Designing a nanobody against a bacterial HEPN domain-containing protein

Target, a bacterial HEPN domain-containing protein: MTDNNKRPVETPAEWFRFADENWRVAERELTQDEPPARTICFLCQSAAEKYLKGYLIARGWTLEKTHDIIRLLELCQAHDSRFAALLPDGAVLNEYITAGRYLGDVSGETLERDDADEALRIVHSIRDMIFAPAPIANQ

Starting nanobody, numbered sequentially along its chain: QLQLVESGGGLVQAGGSMRLSCAASGTVKIILQGWHRQAPGKQRELVAKILAIFPDYDDSVKGRFTISRDNTKNTVYLQMNSLKVEDTAVYYCAAAKRAYGPWEYWGQGTQVTVSS

Structure prediction before any mutation:
């Protein structure tokens, strides 16, 4: 059953599901003896983008076609000021917007395991900000 | 490789101001730059860092110190205002290729002395 319609997924849950897919692949690939660091970093940028878009859509945001993690974090900051702490992480991930799309990108031409580790830690921080409950969990 | 050269240190009275500069030369791309200081008999401590365009400060210097970066000259500055005697230390410029990796490159240090 093949669906030819490539329309964007609009629900927050679908954005989170696609972000999870990118994140799980990135984590799995990092366990390789020679991990594909450029691909992992790109997947991390993609996962972060989707997590943040899902967060914003849940809060009434009209989808913008952007890959800019800093821009998305600034928008999230308007809803929860704690996102401001992640803005520098957005700068790191923004280096990877083109890593999986262009060979020989000057900014990301030599990427190593440690770069992939760093990118994954940033994705974890974003996920924690979005999904972890407040310190006082009141049910 | 990357070479870091500090300048701007010296003697200043409490309440005064001083600006430190750190010029970087070399072919290594860096994203994280910062200033550490070491007072006599104390361990070296991070004072301020800048990741791309985003500064962060130790609580003891917030509101008094400002870190900035001139991307065209690959130079980082530390503007120190409202200086206190406890700011007396050797100030070291540092840089890293990764936001959360170890500090990889260090300058030789410049003495800042704040007299009462």
């Amino acid at each position: 059953m093949t669906d030819n319609n490539k329309r964007p997924v609009e629900t927050p849950a679908e954005w989170f599901r696609f972000a999870d897919e990118n994140w799980r692949v990135a984590e799995r690939e990092l366990t390789q003896d020679e991990p594909p660091a450029r691909t992992i970093c790109f997947l991390c940028q993609s996962a972060a983008e989707k997590y943040l878009k899902g967060y914003l859509i849940a809060r009434g945001w009209t989808l913008e076609k952007t890959h800019d993690i800093i821009r998305l974090l600034e928008l999230c900051q308007a809803h929860d000021s704690r996102f401001a702490a992640l803005l520098p992480d957005g700068a790191v991930l923004n280096e990877y917007i083109t890593a999986g799309r262009y060979l020989g990108d000057v900014s990301g031409e030599t990427l190593e395991r440690d770069d992939a580790d760093e990118a994954l830690r940033i994705v974890h921080s974003i996920r924690d900000m979005i999904f972890a409950p407040a310190p006082i969990a009141n049910q | 490789q990357l070479q870091l050269v500090e300048s701007g240190g010296g003697l200043v009275q409490a309440g005064g101001s001083m600006r430190l500069s750190c010029a970087a030369s070399g072919t290594v791309k860096i994203i994280l730059q910062g200033w550490h200081r070491q007072a006599p008999g104390k361990q070296r401590e991070l004072v301020a860092k800048i990741l791309a365009i985003f500064p962060d400060y130790d609580d003891s210097v917030k509101g008094r110190f400002t870190i900035s970066r001139d991307n065209t000259k690959n130079t980082v500055y530390l503007q120190m205002n409202s200086l206190k005697v406890e700011d007396t230390a050797v100030y070291y410029c540092a840089a890293a290729k990764r936001a959360y990796g170890p500090w990889e490159y260090w300058g030789q240090g410049t003495q800042v002395t704040v007299s009462s």

None of these binders has been made or tested, so all structures and binding effects are predictions.

1. Problem: What happens when the binder's Lys29 goes to Arg, Gln33 to Met and Tyr100 to Phe? Solution: Predicted binding is about unchanged, so the start remains the working design. In CDR1, position 29 trades a salt bridge with target Glu95 for one with Asp115 and rests against Ser107, while position 33 makes no lasting contact either way. In CDR3, Phe100 lacks the hydroxyl to hydrogen-bond with target Asp89 but gains packing against Arg121 and Ile122. Gains and losses may cancel.

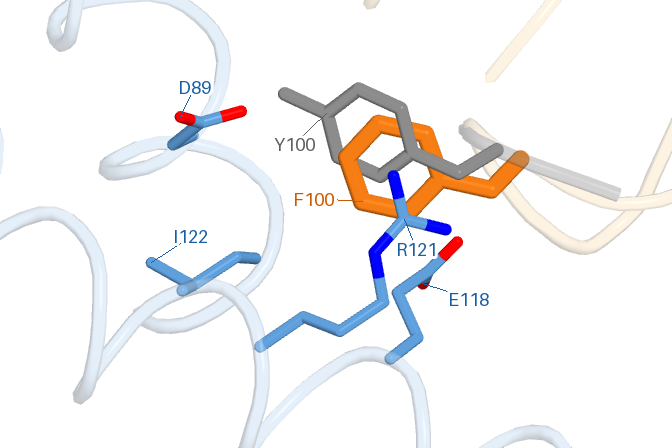
Tyr100 to Phe, with the old side chain gray, the new one orange and target Asp89, Glu118, Arg121 and Ile122 blue. These views use one predicted model apiece and draw its polar contacts as dashes; only those that persist from model to model count as bonds in the text.

2. Problem: How does the binder fare with Arg98 to Asn in CDR3? Solution: Predicted binding is greatly reduced. Arg98 forms salt bridges with target Glu112 and Asp115 and lies against Asp114, whereas the candidate cannot be placed reliably on the target. Short, neutral Asn probably lacks both the reach and the charge for this acidic patch.

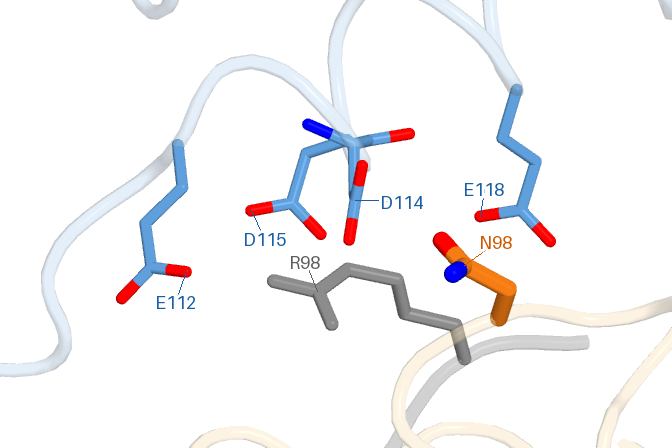
Arg98 to Asn beside target Glu112, Asp114, Asp115 and Glu118.

3. Problem: What does Lys29 to Arg do alone? Solution: Predicted binding is improved, and this becomes the working design. The salt bridge to target Glu95 gives way to packing against Val106 and Ser107. Arginine's broad, flat tip may suit that surface, though the contacts do not show why the trade pays.

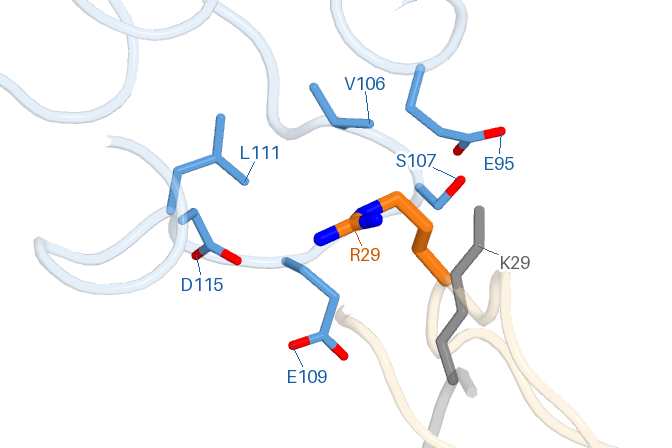
Lys29 to Arg near target Glu95, Val106 and Ser107.

4. Problem: What if the same position changes again, Arg29 to Asn? Solution: The candidate scores far below the working design. Arg29 reaches target Val106 and Ser107, but with Asn no trustworthy complex emerges. Since Lys and Arg both support a complex, length, positive charge or both seem to matter here.

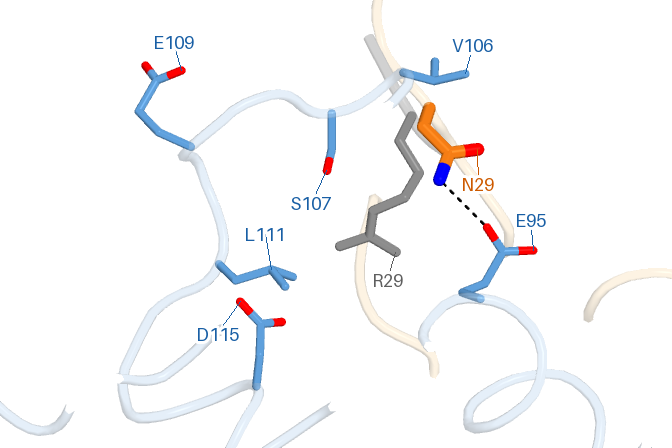
Arg29 to Asn near target Glu95, Val106 and Ser107.

5. Problem: What follows from Phe54 to Pro in CDR2? Solution: The edit is predicted to weaken binding severely. Phe54 sits on a hydrophobic patch formed by target Ile70, Leu87 and Pro88, and with Pro the binder's placement becomes uncertain. Proline probably covers too little of the patch, and its rigid backbone may also distort the loop.

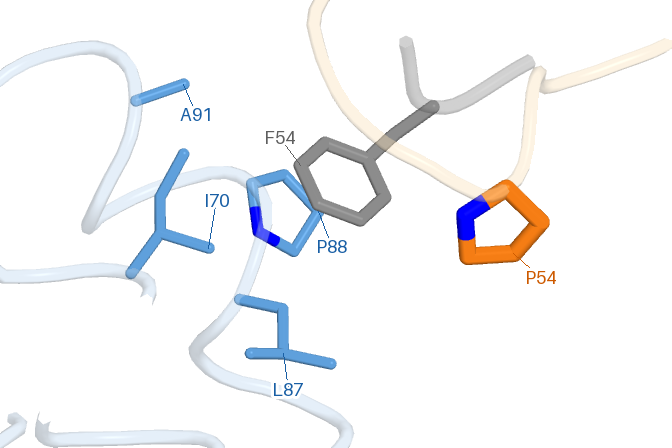
Phe54 to Pro, overlaid on the earlier design's pose, with target Ile70, Leu87 and Pro88.

6. Problem: How do Leu51 to Val, Ala52 to Asp and Tyr100 to Arg fare together? Solution: Predicted binding is reduced. In CDR2, Val51 keeps contact with target Pro88 but loses Val92, and Asp52, like Ala, only grazes the target. Arg100 makes a salt bridge to target Asp89 in place of a hydrogen bond but loses its backbone hydrogen bond and packing with Glu118. Binder Arg98 also stops packing against target Asp115. A loosened CDR3 is a plausible cause, although no edit is isolated.

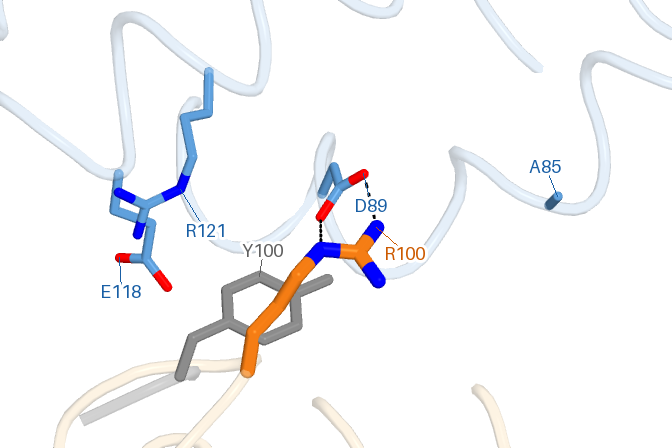
Tyr100 to Arg among target Ala85, Asp89, Glu118 and Arg121.

7. Problem: What is the effect of Phe54 to Tyr, Arg98 to Lys and Gly101 to Ala? Solution: Predicted binding is sharply reduced, with no dependable complex to inspect. The edits add a hydroxyl at the target's hydrophobic patch, shorten the side chain that bridges target Glu112 and Asp115, and add a methyl where binder Gly101 brushes target Glu118. Any of them could contribute.

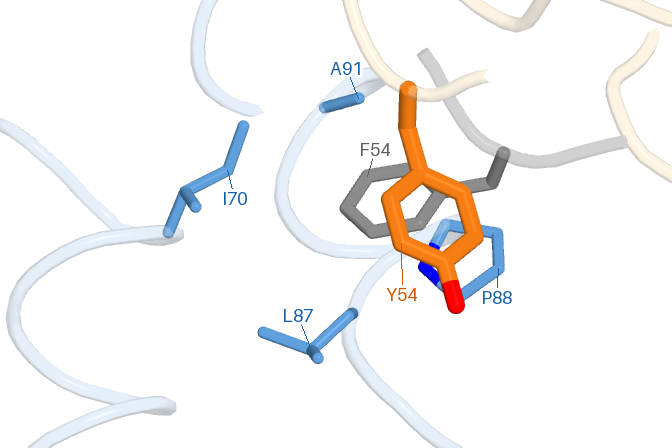
Phe54 to Tyr beside target Ile70, Leu87, Pro88 and Ala91.

8. Problem: Where does Ala99 to Tyr, in CDR3, leave the design? Solution: It scores far below the working design. Ala99 hydrogen-bonds to target Glu118 through its backbone, while the Tyr candidate finds no convincing fit. A stiff, bulky ring may be hard to accommodate while that bond is kept.

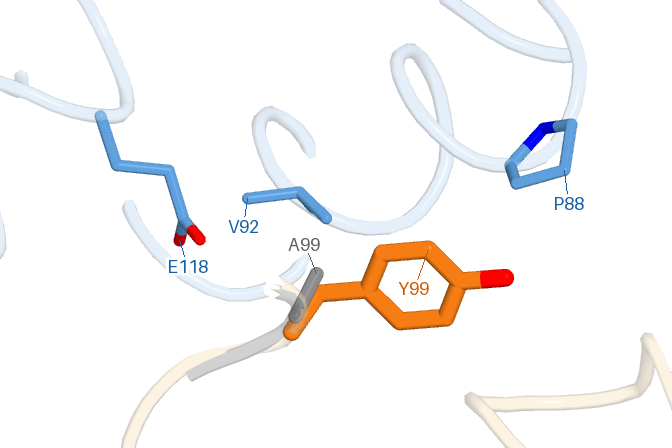
Ala99 to Tyr with target Pro88, Val92 and Glu118.

9. Problem: What comes of Ile31 to Val, Phe54 to Leu and Arg98 to Lys? Solution: Together they are predicted to weaken binding greatly, and the new contacts cannot be read reliably. In CDR1, Ile31 lies against target Ala91, Val92 and Glu95, while binder Phe54 and Arg98 hold the hydrophobic and acidic patches. Each replacement is chemically similar but smaller, so three contact points may slacken at once.

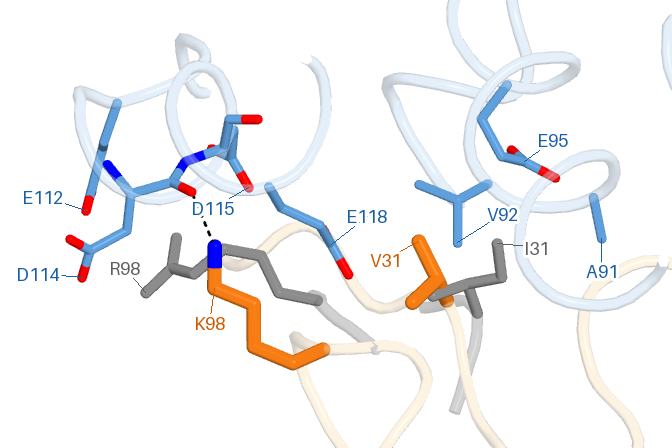
Arg98 to Lys and Ile31 to Val, with target Val92, Glu95, Glu112 and Asp115.

10. Problem: How does a candidate with Thr27 to His, Ile31 to Arg and Arg98 to Lys compare? Solution: It scores below the working design. Position 27 in CDR1 only skims the target either way. Arg31 replaces isoleucine's packing with salt bridges to target Glu95, Asp115 and Glu118 and a hydrogen bond to Tyr96. However, Lys98 keeps the bridge to target Asp115 without that to Glu112, and binder Tyr100 loses its backbone bond to target Glu118. The new charge pairs apparently do not repay these losses.

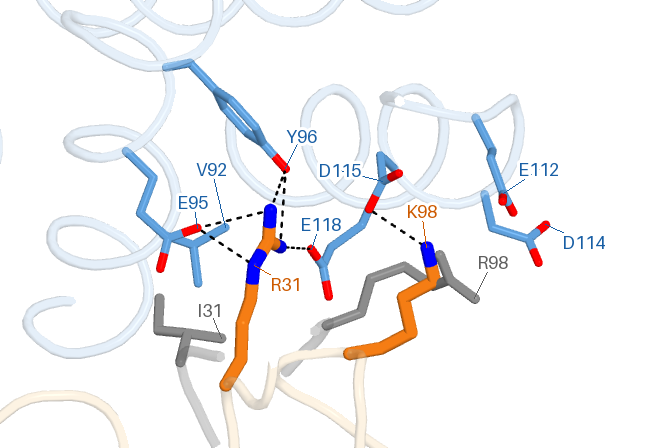
Ile31 to Arg and Arg98 to Lys, with target Glu95, Tyr96, Glu112, Asp115 and Glu118.

11. Problem: What about Val28 to Ala, Leu51 to Tyr and Phe54 to Met? Solution: Predicted binding is greatly reduced, and the binder has no well-defined position. Val28 in CDR1 hardly meets target Glu109, so suspicion falls on CDR2. Tyr51 might crowd target Pro88 and Val92, which Leu contacts, and flexible Met54 might cover the hydrophobic patch less well than a ring. The effects cannot be separated.

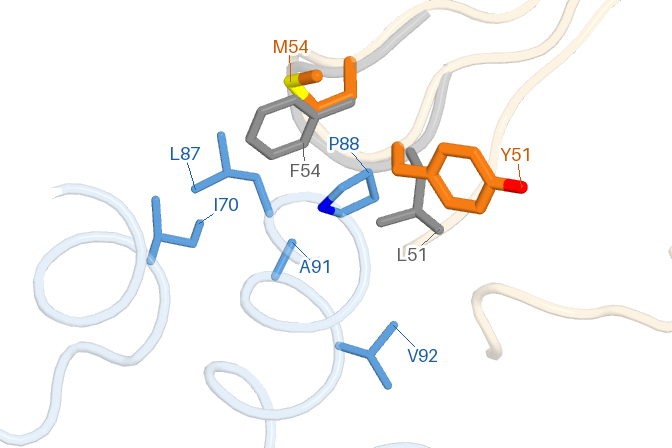
Phe54 to Met and Leu51 to Tyr, overlaid on the earlier design's pose, with target Ile70, Leu87, Pro88 and Val92.

12. Problem: What does Phe54 to Tyr do by itself? Solution: Predicted binding is reduced. Both rings touch target Ile70, Leu87 and Pro88, so the contacts do not explain the drop, but a hydroxyl may be costly in such nonpolar surroundings. The loss is smaller than in candidate 7, suggesting that the other edits there add to it.

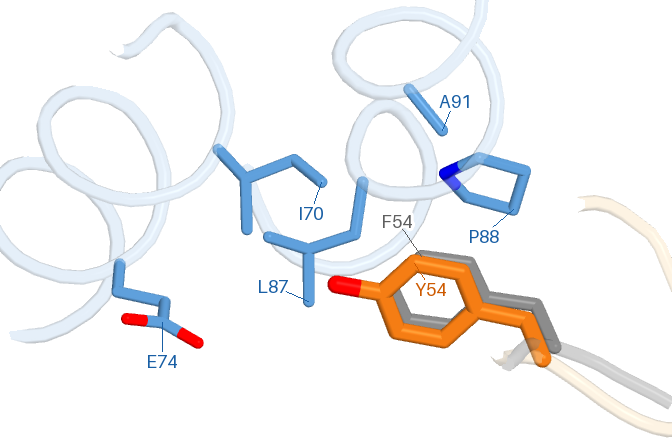
Phe54 to Tyr with target Ile70, Glu74, Leu87 and Pro88.

13. Problem: How does the design respond to Tyr100 to His? Solution: The edit is predicted to weaken binding drastically, leaving the complex unresolved. Tyr100 hydrogen-bonds to target Asp89 while holding Glu118 through packing and a backbone bond. The smaller, more polar His ring probably spans this site poorly.

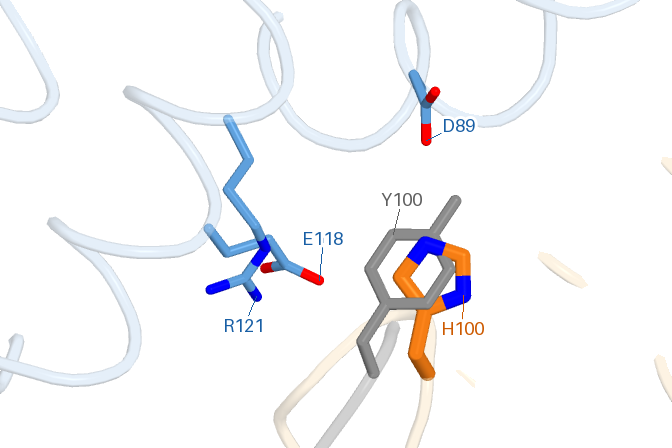
Tyr100 to His beside target Asp89, Glu118 and Arg121.

14. Problem: What happens with Leu51 to Val alone? Solution: The candidate scores above the working design and replaces it. Val51 retains contact with target Pro88 and gives up Val92, which does not itself explain a gain. A more compact side chain may let neighbouring residues settle better. The result suggests that the loss in candidate 6 involves its other edits.

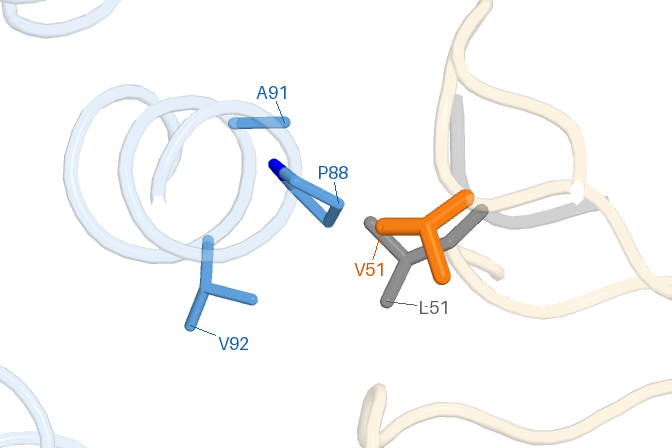
Leu51 to Val near target Pro88, Ala91 and Val92.

15. Problem: What results from Ile31 to Leu, Arg98 to Tyr and Tyr100 to Gln? Solution: Predicted binding is severely reduced, and no credible binding arrangement appears. Leu reshapes the side chain facing target Val92, Tyr removes the charge paired with target Glu112 and Asp115, and Gln removes the ring lying against target Asp89, Glu118 and Arg121. Earlier single edits make the CDR3 changes likely causes, without proving it.

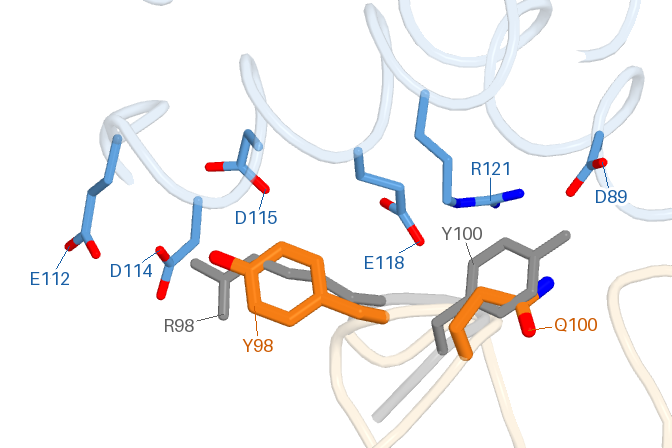
Arg98 to Tyr and Tyr100 to Gln, with target Asp89, Glu112, Asp115 and Glu118.

16. Problem: What is the effect of Ala99 to Arg? Solution: It is predicted to strengthen binding and joins the working design. Arg99 preserves the backbone bond to target Glu118, adds packing against Pro88 and Val92, and forms a salt bridge with Asp89. Unlike the stiff Tyr of candidate 8, Arg can presumably bend along the nonpolar surface and bring its charge to an acidic partner.

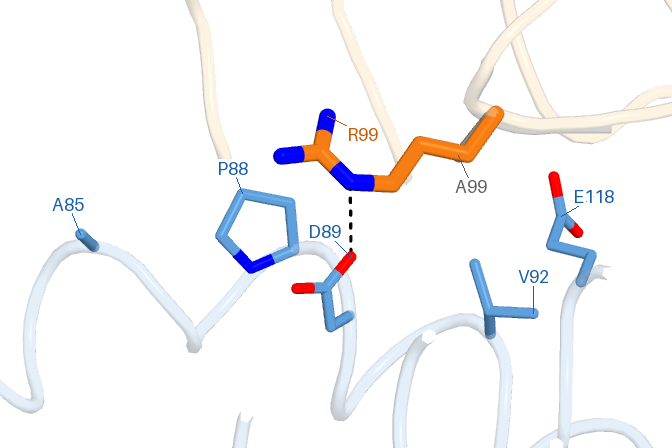
Ala99 to Arg among target Pro88, Asp89, Val92 and Glu118.

17. Problem: How does Ala52 to Met fare in CDR2? Solution: Predicted binding is reduced, so Ala stays. Ala52 only brushes target Ala91, whereas Met52 packs against it. That added contact does not account for the loss, though the longer side chain may disturb how the loop sits.

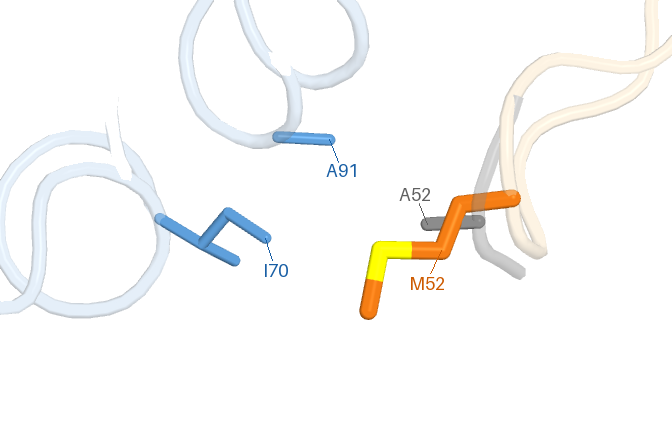
Ala52 to Met beside target Ile70 and Ala91.

18. Problem: What do Gln33 to Met, Ala52 to Asp and Ile53 to Arg do together? Solution: Predicted binding is improved, and all three enter the working design. Position 33 still makes no lasting contact, and Asp52 now rests against target Ala91. In CDR2, Arg53 forms a salt bridge with target Glu74, where Ile had no stable partner. That bridge is a plausible source of the gain, but no edit here is tested alone.

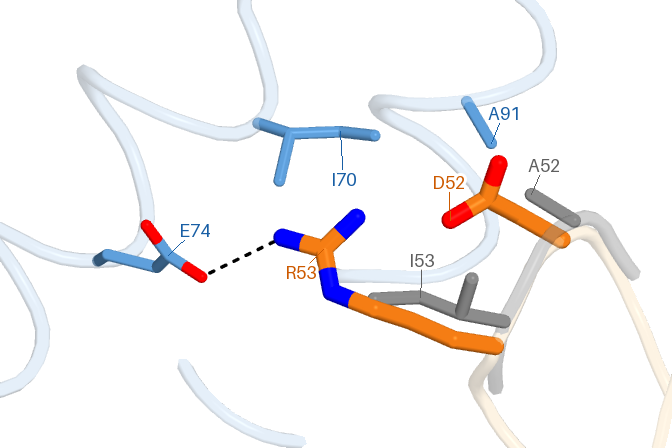
Ala52 to Asp and Ile53 to Arg, with target Ile70, Glu74 and Ala91.

Candidate 18 is the best design overall, with predicted binding greatly improved over the start. It carries Lys29 to Arg, Gln33 to Met, Leu51 to Val, Ala52 to Asp, Ile53 to Arg and Ala99 to Arg.

Final sequence: QLQLVESGGGLVQAGGSMRLSCAASGTVRIILMGWHRQAPGKQRELVAKIVDRFPDYDDSVKGRFTISRDNTKNTVYLQMNSLKVEDTAVYYCAAAKRRYGPWEYWGQGTQVTVSS

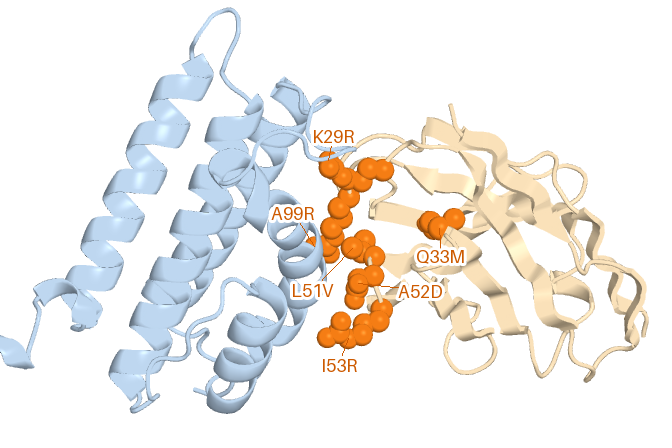
The whole final complex, with the target pale blue, the binder pale orange and side chains that differ from the start as orange spheres.

The predictions favor a binder that brings long, positive side chains to this target's acidic residues while covering its hydrophobic patch. In CDR3, Arg98 pairs with target Glu112 and Asp115, and binder Arg99 and Tyr100 both engage target Asp89 while their backbones bond to Glu118. In CDR2, Phe54 lays a nonpolar ring on target Ile70, Leu87 and Pro88, and compact Val51 meets target Pro88. Binder Asp52 and Arg53, favored only as part of a group, reach target Ala91 and Glu74 respectively. In CDR1, Ile31 lies against target Val92 and Glu95. Arg is preferred at binder position 29, although its partners vary between models and it bridges to target Glu95 in the final one.

The predictions argue against short, neutral Asn at binder positions 29 and 98, Met at 52, Pro or Tyr at 54, Tyr at 99 and His at 100. Every candidate with Lys98 also scores lower, though always alongside other edits. New contacts alone do not assure a gain: added salt bridges accompany improved predicted binding where the CDR3 backbone bonds to target Glu118 are preserved.